Binder mutations against cyanobacterial Coq4

The target is the coenzyme Q (ubiquinone) biosynthesis protein Coq4 from Cyanobacteriota: MSKNNILHYTNKNTTQTLREGLEEYYAKNPFISDPKKLAPEFAKIMLAHDVSHVVYGCDTGMYDELKLLPLIWWTSSYKFRDHLRTLNDPIIGSAVSIMYNDLVKQHGKVWLYSSIFFTLPKLLPELILIWLKARKHKRFFPFLEFEPLLAHSLLKIRQEFELMPFIKPNKP

The starting design is a minibinder of 72 residues: SEEEKSNEAFTEFAEKTIDSLGELAKRRGANMDLISDLRQVFRDIKEKQGLSPENKLHIKLRFLFALFEIYQ

Here is the predicted structure of the unmutated complex.
């Protein structure tokens, strides 16, 4: 997990474009695997996931990582069922398993599952609120088809796709 | 063994939970392909990876999110 003291893309009212936010994301997280080194289908999904960190204003901490998945599933064109189908794909599912095993090797099984176990109860109240808000969602962010949006303002993207209620408030 | 008994119990629990989610999905008019996909994920994990405590947690989390989806 990278240490990020200031991440402008996490600011609800950022002046960055999506491209600028993504550049900041990779600059502040130099240990993130290059998606281009993966199987092409998985690389596309991993890149979209990285883009989603920027769009939803989520850092790479365990809390934000766990929160980001249901945000994607409930407010973007990539649904929970698509996630299940991705896990069932023999090529992509294998790549996901390799990535998971690498996390276990780096952090150990006890650390990984302890982090999830203690983070999930803290996250659950927010997940319920996200779920309730997302039931009304109408303008779904194009998860895999983000490239036309790269030059666009992050703030305008968040407004157009109704994402502002899901972005953490600016710190006082 | 204790592990085999535990894994048999978990398998029974998981299949029954998926069946129950299927009944809920049917009553809610949700997409039944969700249930088919969920069952396949469970069986693939069981068959290809095994039912470690870590995998049992991941399976349970997917059941939780499937429930959220059904009531969406």
């Amino acid at each position: 997990m990278s240490k990020n003291n200031i991440l402008h893309y996490t600011n609800k009212n950022t002046t960055q474009t999506l491209r600028e936010g993504l550049e900041e994301y990779y600059a502040k997280n130099p240990f993130i695997s290059d998606p281009k080194k993966l199987a092409p289908e998985f690389a596309k999904i991993m890149l979209a996931h990285d883009v989603s960190h920027v769009v939803y204003g989520c850092d790479t901490g365990m809390y934000d990582e766990l929160k980001l998945l249901p945000l994607i599933w409930w407010t973007s064109s990539y649904k929970f069922r698509d996630h299940l189908r991705t896990l069932n794909d023999p090529i992509i599912g294998s790549a996901v398993s390799i990535m998971y095993n690498d996390l276990v090797k780096q952090h150990g099984k006890v650390w990984l599952y302890s982090s999830i176990f203690f983070t999930l109860p803290k996250l659950l109240p927010e997940l319920i609120l996200i779920w309730l808000k997302a039931r009304k969602h109408k303008r779904f962010f194009p998860f895999l088809e983000f490239e036309p949006l790269l030059a666009h303002s992050l703030l305008k993207i968040r407004q157009e796709f109704e994402l502002m209620p899901f972005i953490k408030p600016n710190k006082p | 063994s204790e592990e085999e008994k535990s894994n048999e119990a978990f398998t029974e629990f998981a299949e029954k939970t998926i069946d129950s989610l299927g009944e809920l999905a049917k009553r809610r008019g949700a997409n039944m392909d969700l249930i088919s996909d969920l069952r396949q994920v469970f069986r693939d994990i069981k068959e290809k990876q095994g039912l470690s405590p870590e995998n049992k947690l991941h399976i349970k989390l997917r059941f939780l999110f499937a429930l959220f989806e059904i009531y969406q």

The site lies on the target's helices. The binder's helix 2 runs past target Phe80, Arg81, Leu84, Leu87 and Asn88, while its helix 3 crosses a largely nonpolar surface that includes target Trp73, Trp74, Tyr100, Tyr113 and Trp131. All structures and outcomes here come from model predictions, with no assay behind them. Each step is compared with the baseline, the best design up to that point.

1. What does Asp33Glu, a longer acid in the binder's helix 2, do? Result: it is predicted to impair binding severely. Asp33 rests against target Arg81 and forms a salt bridge with it, whereas the variant cannot be placed reliably on the target. Glutamate keeps the charge, so its extra reach or flexibility may be a poor fit in this sequence, but the contacts do not establish a cause.

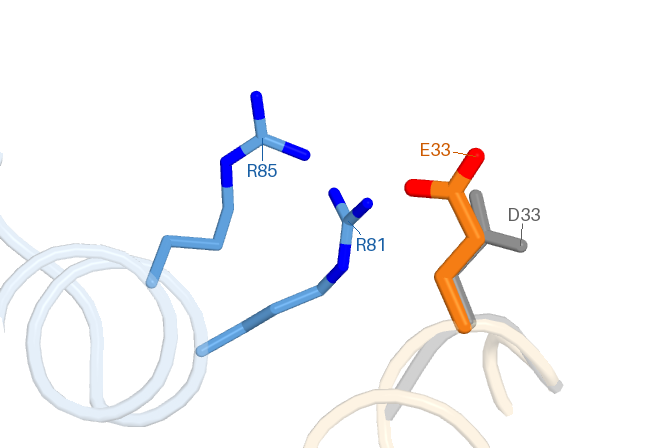
Asp33Glu is overlaid on the baseline pose near target Arg81 and Arg85, with the old side chain gray, the new one orange and target residues blue. Each close-up shows one of several predicted models, with close polar atoms joined by dashes; the text follows the consensus of the predictions, so the two can differ.

2. How does the binder fare with Val41Ala in helix 2 and Gln72Met at its C-terminus? Result: it scores far below the baseline. Val41 lies against target Leu84 and Leu87, while Gln72 only grazes the surface around target Trp131. The variant has no dependable pose. Alanine may be too small to cover the leucines, although the two mutations cannot be judged separately.

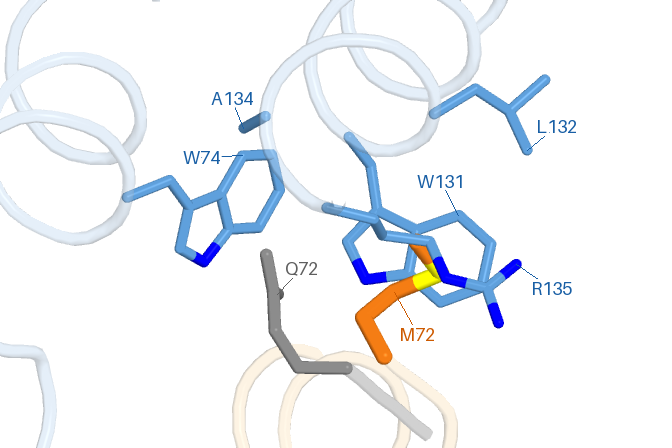
Gln72Met is laid onto the baseline pose beside target Trp74, Trp131, Ala134 and Arg135.

3. What follows from His58Phe in the binder's helix 3? Result: the variant is much less likely to bind, by the model. His58 sits against target Tyr100, and with phenylalanine the binder's placement becomes uncertain. An aromatic neighbor does not guarantee that a greasier ring will fit, and histidine's smaller size or polarity may matter here.

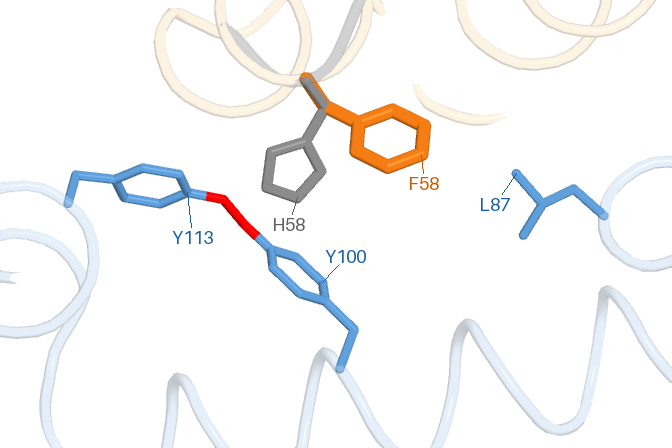
His58Phe is superposed on the baseline pose among target Leu87, Tyr100 and Tyr113.

4. What if the binder takes two polar residues, through Leu34Asp in helix 2 and Phe68Thr in helix 3? Result: the pair is predicted to be strongly deleterious. Leu34 normally covers target Phe80, and Phe68 lies against target Trp74 and Trp131. No reliable complex emerges. Burying a charge beside a ring is generally costly, and threonine offers the tryptophans little surface, so either mutation could be responsible.

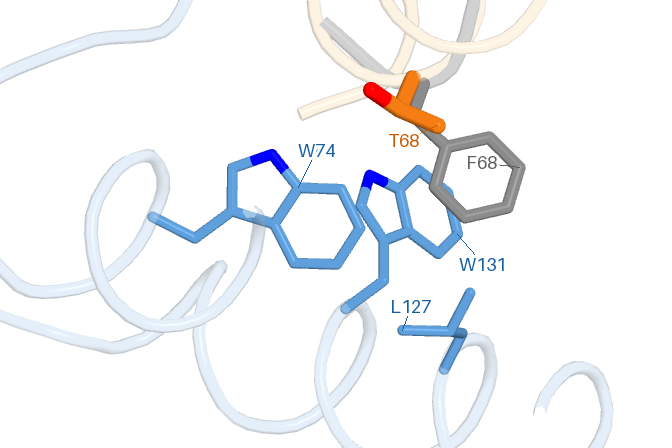
Phe68Thr is set on the baseline pose with target Trp74, Leu127 and Trp131.

5. How do Phe65Asp and Tyr71Thr, both in the binder's helix 3, compare with the baseline? Result: this is expected to be a far weaker binder. Phe65 occupies a pocket lined by target Pro70, Trp73, Trp74, Phe80 and Leu127, and Tyr71 leans on target Trp131. The new contacts are uncertain, but a carboxylate probably suits that nonpolar pocket badly, and losing the tyrosine ring may add to the cost.

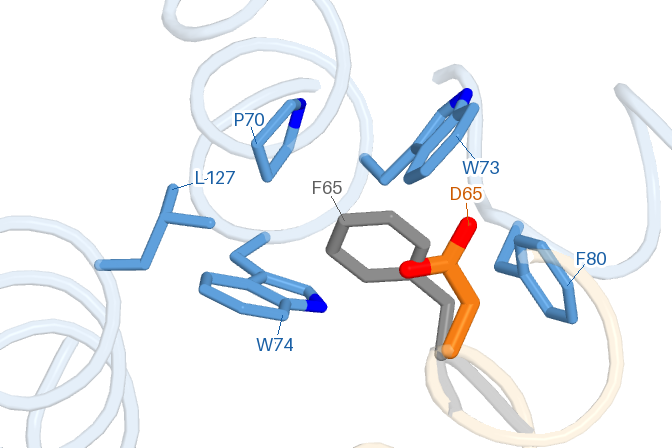
Phe65Asp is overlaid on the baseline pose amid target Pro70, Trp73, Trp74, Phe80 and Leu127.

6. What comes of the nonpolar exchanges Leu38Phe and Phe68Met in the binder? Result: the variant scores below the baseline, though by less than the preceding ones. Leu38, in helix 2, touches target Leu84, and Phe68 meets target Trp74 and Trp131. Flexible methionine might partly stand in for the ring, but the predicted arrangement is too doubtful to confirm this.

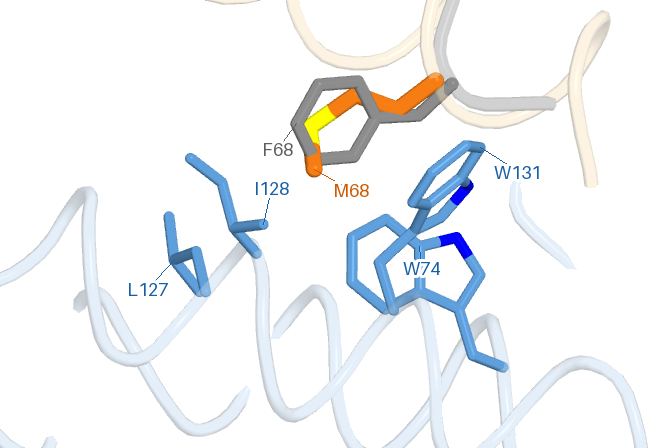
Phe68Met is shown with target Trp74, Leu127, Ile128 and Trp131.

7. Do the binder mutations Asp33Thr and Phe65Tyr help or hurt? Result: together they are predicted to impair binding greatly. The model finds no convincing placement. Threonine cannot keep the salt bridge to target Arg81, and tyrosine would bring a hydroxyl into the pocket around target Trp73 and Leu127, where it may lack room or a hydrogen-bond partner.

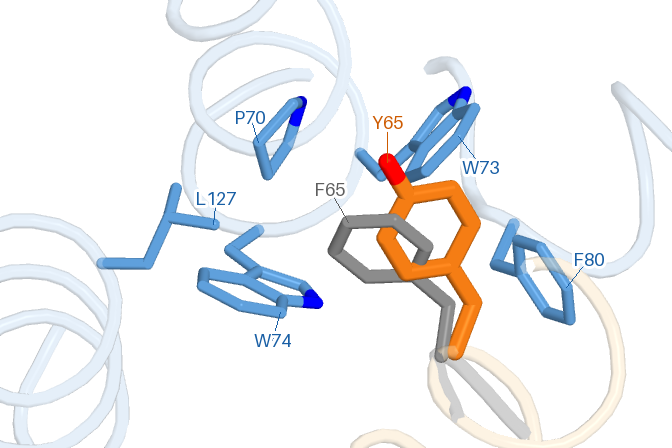
Phe65Tyr is laid onto the baseline pose among target Pro70, Trp73, Trp74, Phe80 and Leu127.

8. What happens to the binder with Asp33Tyr and Gln72Leu? Result: by the model, it is far less likely to bind. Tyrosine removes the charge facing target Arg81, while leucine replaces a terminal residue that only brushes target Trp74 and Trp131. The pose is unresolved, and any nonpolar contact the leucine adds seems insufficient to support it.

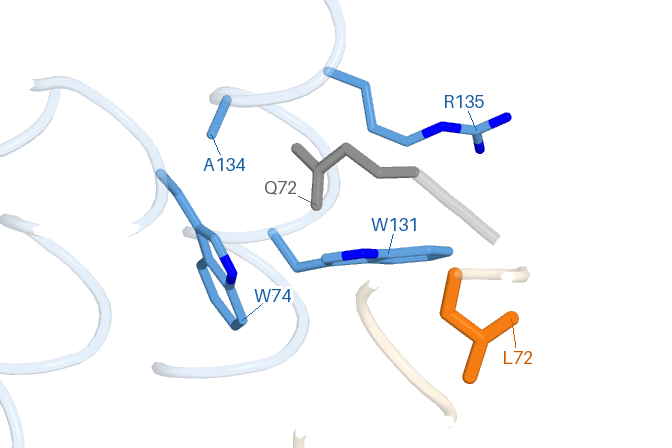
Gln72Leu is superposed on the baseline pose near target Trp74, Trp131, Ala134 and Arg135.

9. What is the effect of two smaller binder side chains, from Val41Ala and Phe65Leu? Result: the variant scores far below the baseline, which remains the starting design. Both stay nonpolar, but alanine would cover less of target Leu84 and Leu87, and leucine would fill less of the target's aromatic pocket. Without a trustworthy pose, underfilling is only a plausible explanation.

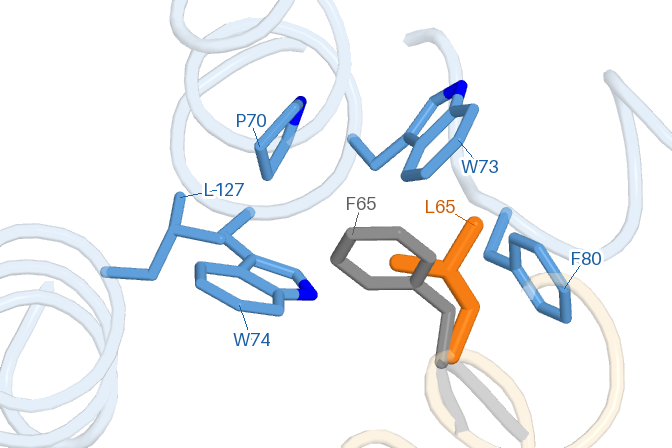
Phe65Leu is set on the baseline pose with target Pro70, Trp73, Trp74, Phe80 and Leu127.

10. What does Asn31Asp do in the loop before the binder's helix 2? Result: it is predicted to improve binding, and the variant becomes the baseline. Asn31 hardly reaches target Arg81, whereas Asp31 forms a salt bridge with it. The two side chains are nearly the same shape and nothing else is mutated, so the added negative charge is the likely source of the gain.

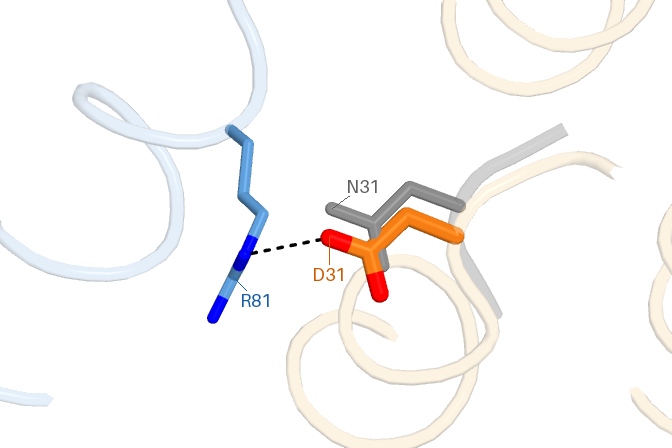
Asn31Asp is shown beside target Arg81.

11. With Asp31 in place, how does the binder respond to Phe68Ile? Result: the mutation is predicted to be highly deleterious. The ring that lies against target Trp74 and Trp131 is gone, and the binder no longer has a well-defined position. This single change suggests that hydrophobicity alone is not enough, perhaps because a branched side chain cannot match a flat ring against tryptophans.

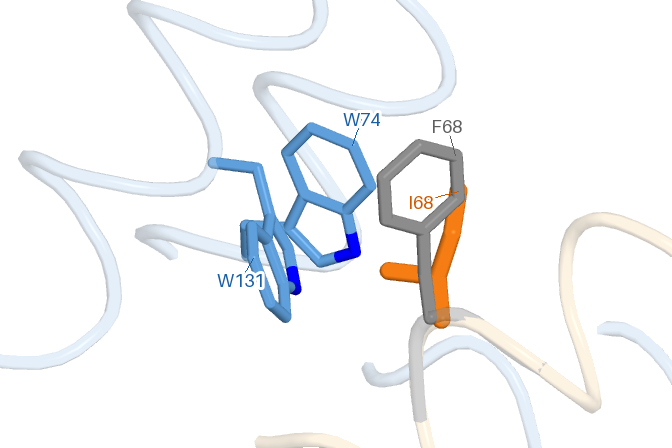
Phe68Ile is overlaid on the baseline pose next to target Trp74 and Trp131.

12. What if the binder's helix 2 gains two rings, through Leu38Phe and Val41Phe? Result: the variant is expected to be a much weaker binder. Phe38 keeps the contact with target Leu84 and adds target Phe80. Phe41 retains valine's contacts with target Leu84 and Leu87 and the backbone hydrogen bond to target Asn88. However, the binder shifts, and its Arg62 loses touch with target Leu87. The added bulk appears to make local contacts at the expense of the overall fit.

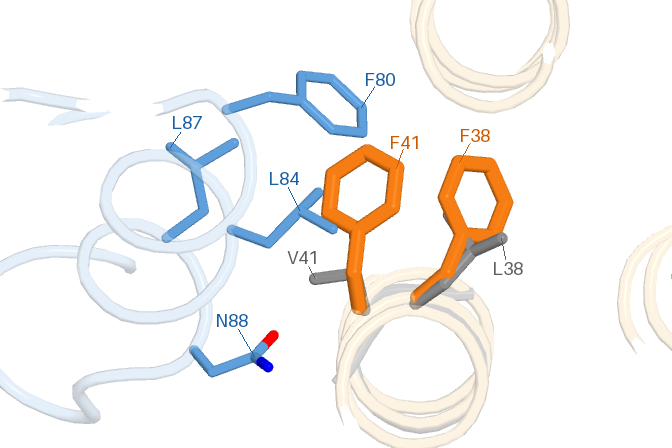
Leu38Phe and Val41Phe are shown with target Phe80, Leu84, Leu87 and Asn88.

13. Where do Leu38Met and Phe68Tyr leave the binder? Result: it scores far below the baseline. Methionine puts a longer chain opposite target Leu84, and tyrosine adds a hydroxyl to the ring facing target Trp74 and Trp131. Both changes look mild, yet no credible complex is predicted, and the contacts cannot say which matters more.

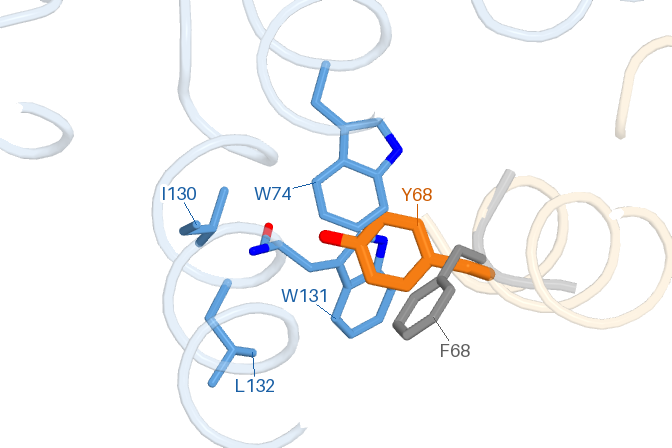
Phe68Tyr is laid onto the baseline pose near target Trp74, Ile130, Trp131 and Leu132.

14. What do Glu54Arg and Leu61Arg bring to the binder's helix 3? Result: the model makes this variant much less likely to bind. In the baseline, Glu54 rests on target Val104 and Tyr113, and Leu61 lightly touches target Leu120. The arginines cannot be located with confidence. One may be repelled by target Lys109, while the other would put a charge beside a nonpolar surface.

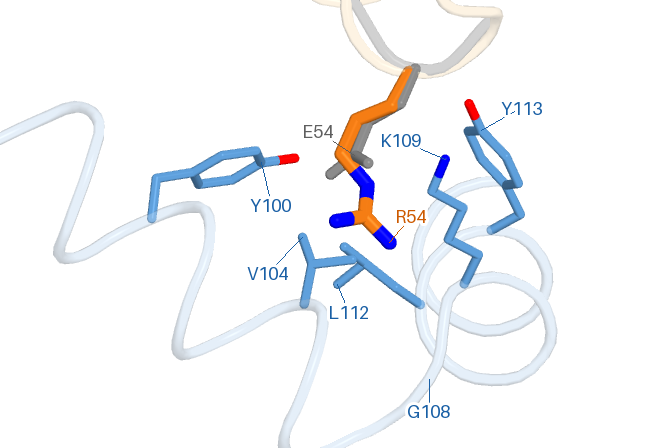
Glu54Arg is superposed on the baseline pose among target Tyr100, Val104, Lys109 and Tyr113.

15. How does Asp33Glu fare alongside Asp44Asn, also in the binder's helix 2? Result: the pair is predicted to be beneficial, and both join the baseline. Glu33 preserves the packing and salt bridge with target Arg81, and Asn44 hydrogen-bonds to target Asn88, which Asp44 scarcely meets. Elsewhere, binder Asp37 gains a salt bridge to target Arg85, and binder Phe68 reaches target Ile128. The contrast with step 1 suggests that context matters: Asp31, Asn44 or both may accommodate the glutamate or outweigh its cost.

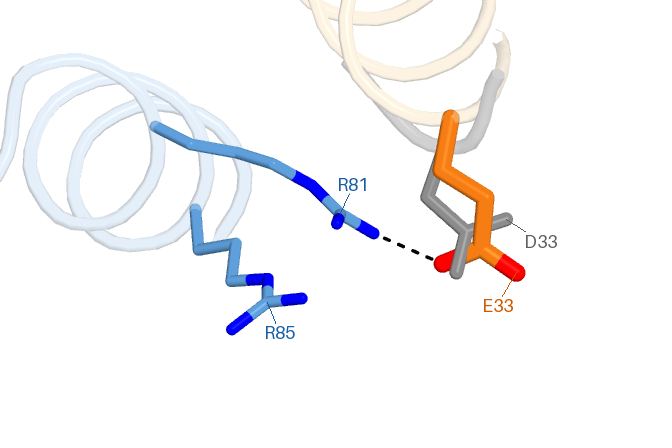
Asp33Glu is shown with target Arg81 and Arg85.

16. What follows when the binder takes Glu54Tyr and Phe65Val? Result: the pair is predicted to impair binding sharply and is not kept. Baseline Glu54 now hydrogen-bonds to target Tyr113, and Phe65 still fills the target's aromatic pocket. The variant's pose is unreliable, but valine probably leaves much of the pocket empty, and tyrosine may disrupt the hydrogen bonding.

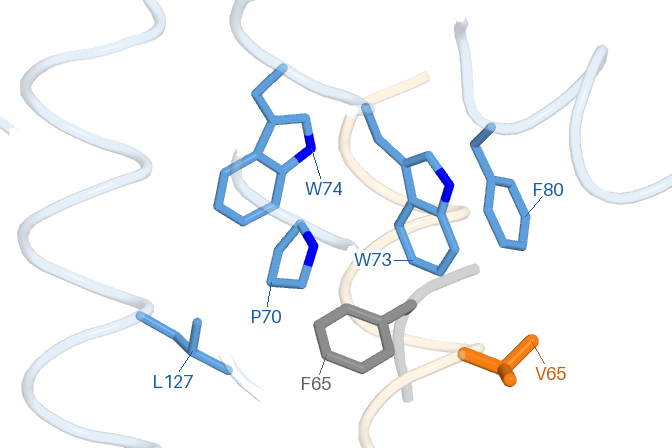
Phe65Val is shown amid target Pro70, Trp73, Trp74, Phe80 and Leu127.

17. What do Leu57Ile and Arg62Leu do in the binder's helix 3? Result: the variant scores far above the baseline and replaces it. Ile57 touches target Tyr113 and Ile116, as leucine does. Arg62 lies against target His83 and hydrogen-bonds to it, whereas Leu62 settles onto target Phe80 and Leu87. Binder Val41 also gains packing against target Asn88, and binder Glu54 gains packing and a backbone hydrogen bond with target Tyr100. A better nonpolar match at position 62 is a reasonable explanation, though neither mutation is tested alone.

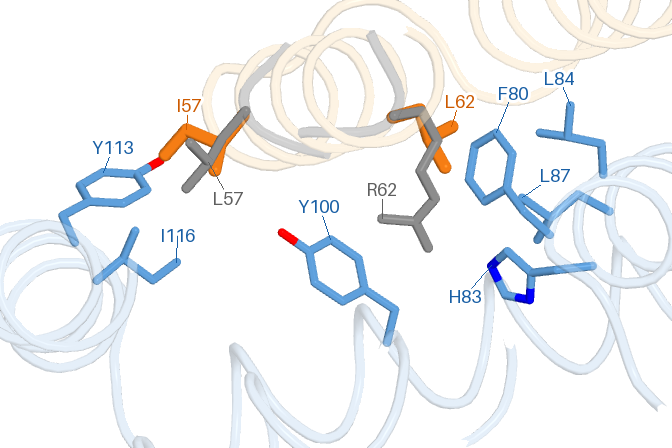
Leu57Ile and Arg62Leu are shown with target Phe80, His83, Leu87, Tyr100, Tyr113 and Ile116.

The best design overall carries Asn31Asp, Asp33Glu, Asp44Asn, Leu57Ile and Arg62Leu. Its interface is confidently modelled, and it is expected to be a far stronger binder than the starting design. Its sequence is: SEEEKSNEAFTEFAEKTIDSLGELAKRRGADMELISDLRQVFRNIKEKQGLSPENKIHIKLLFLFALFEIYQ

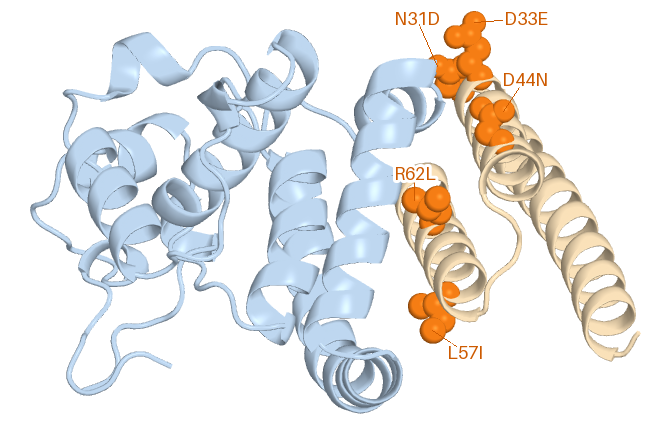
The whole final complex has the target in pale blue, the binder in pale orange and the side chains that differ from the start as orange spheres.

Against this target, the predictions favor a closely fitted nonpolar core. The binder does best with phenylalanine at 65, in the pocket by target Trp73, and at 68, against target Trp74 and Trp131. Medium-sized aliphatic residues, namely binder Leu34, Leu38, Val41 and Leu62, suit the patch formed by target Phe80, Leu84 and Leu87. Binder Ile57 and Leu61 extend that cover to target Ile116 and Leu120.

Around the core, the predictions favor acids at binder positions 31, 33 and 37, facing target Arg81 and Arg85. The best design also pairs its Asn44 with target Asn88, and its Glu54 with target Lys109 and Tyr113. The changes to avoid most clearly are phenylalanine at binder position 58 and isoleucine at 68, while glutamate at 33 depends on its context. With less certainty, because the mutations come in pairs, the predictions also argue against charges in the core, smaller or more polar residues at 65, extra bulk at 38 and a change of size at 41.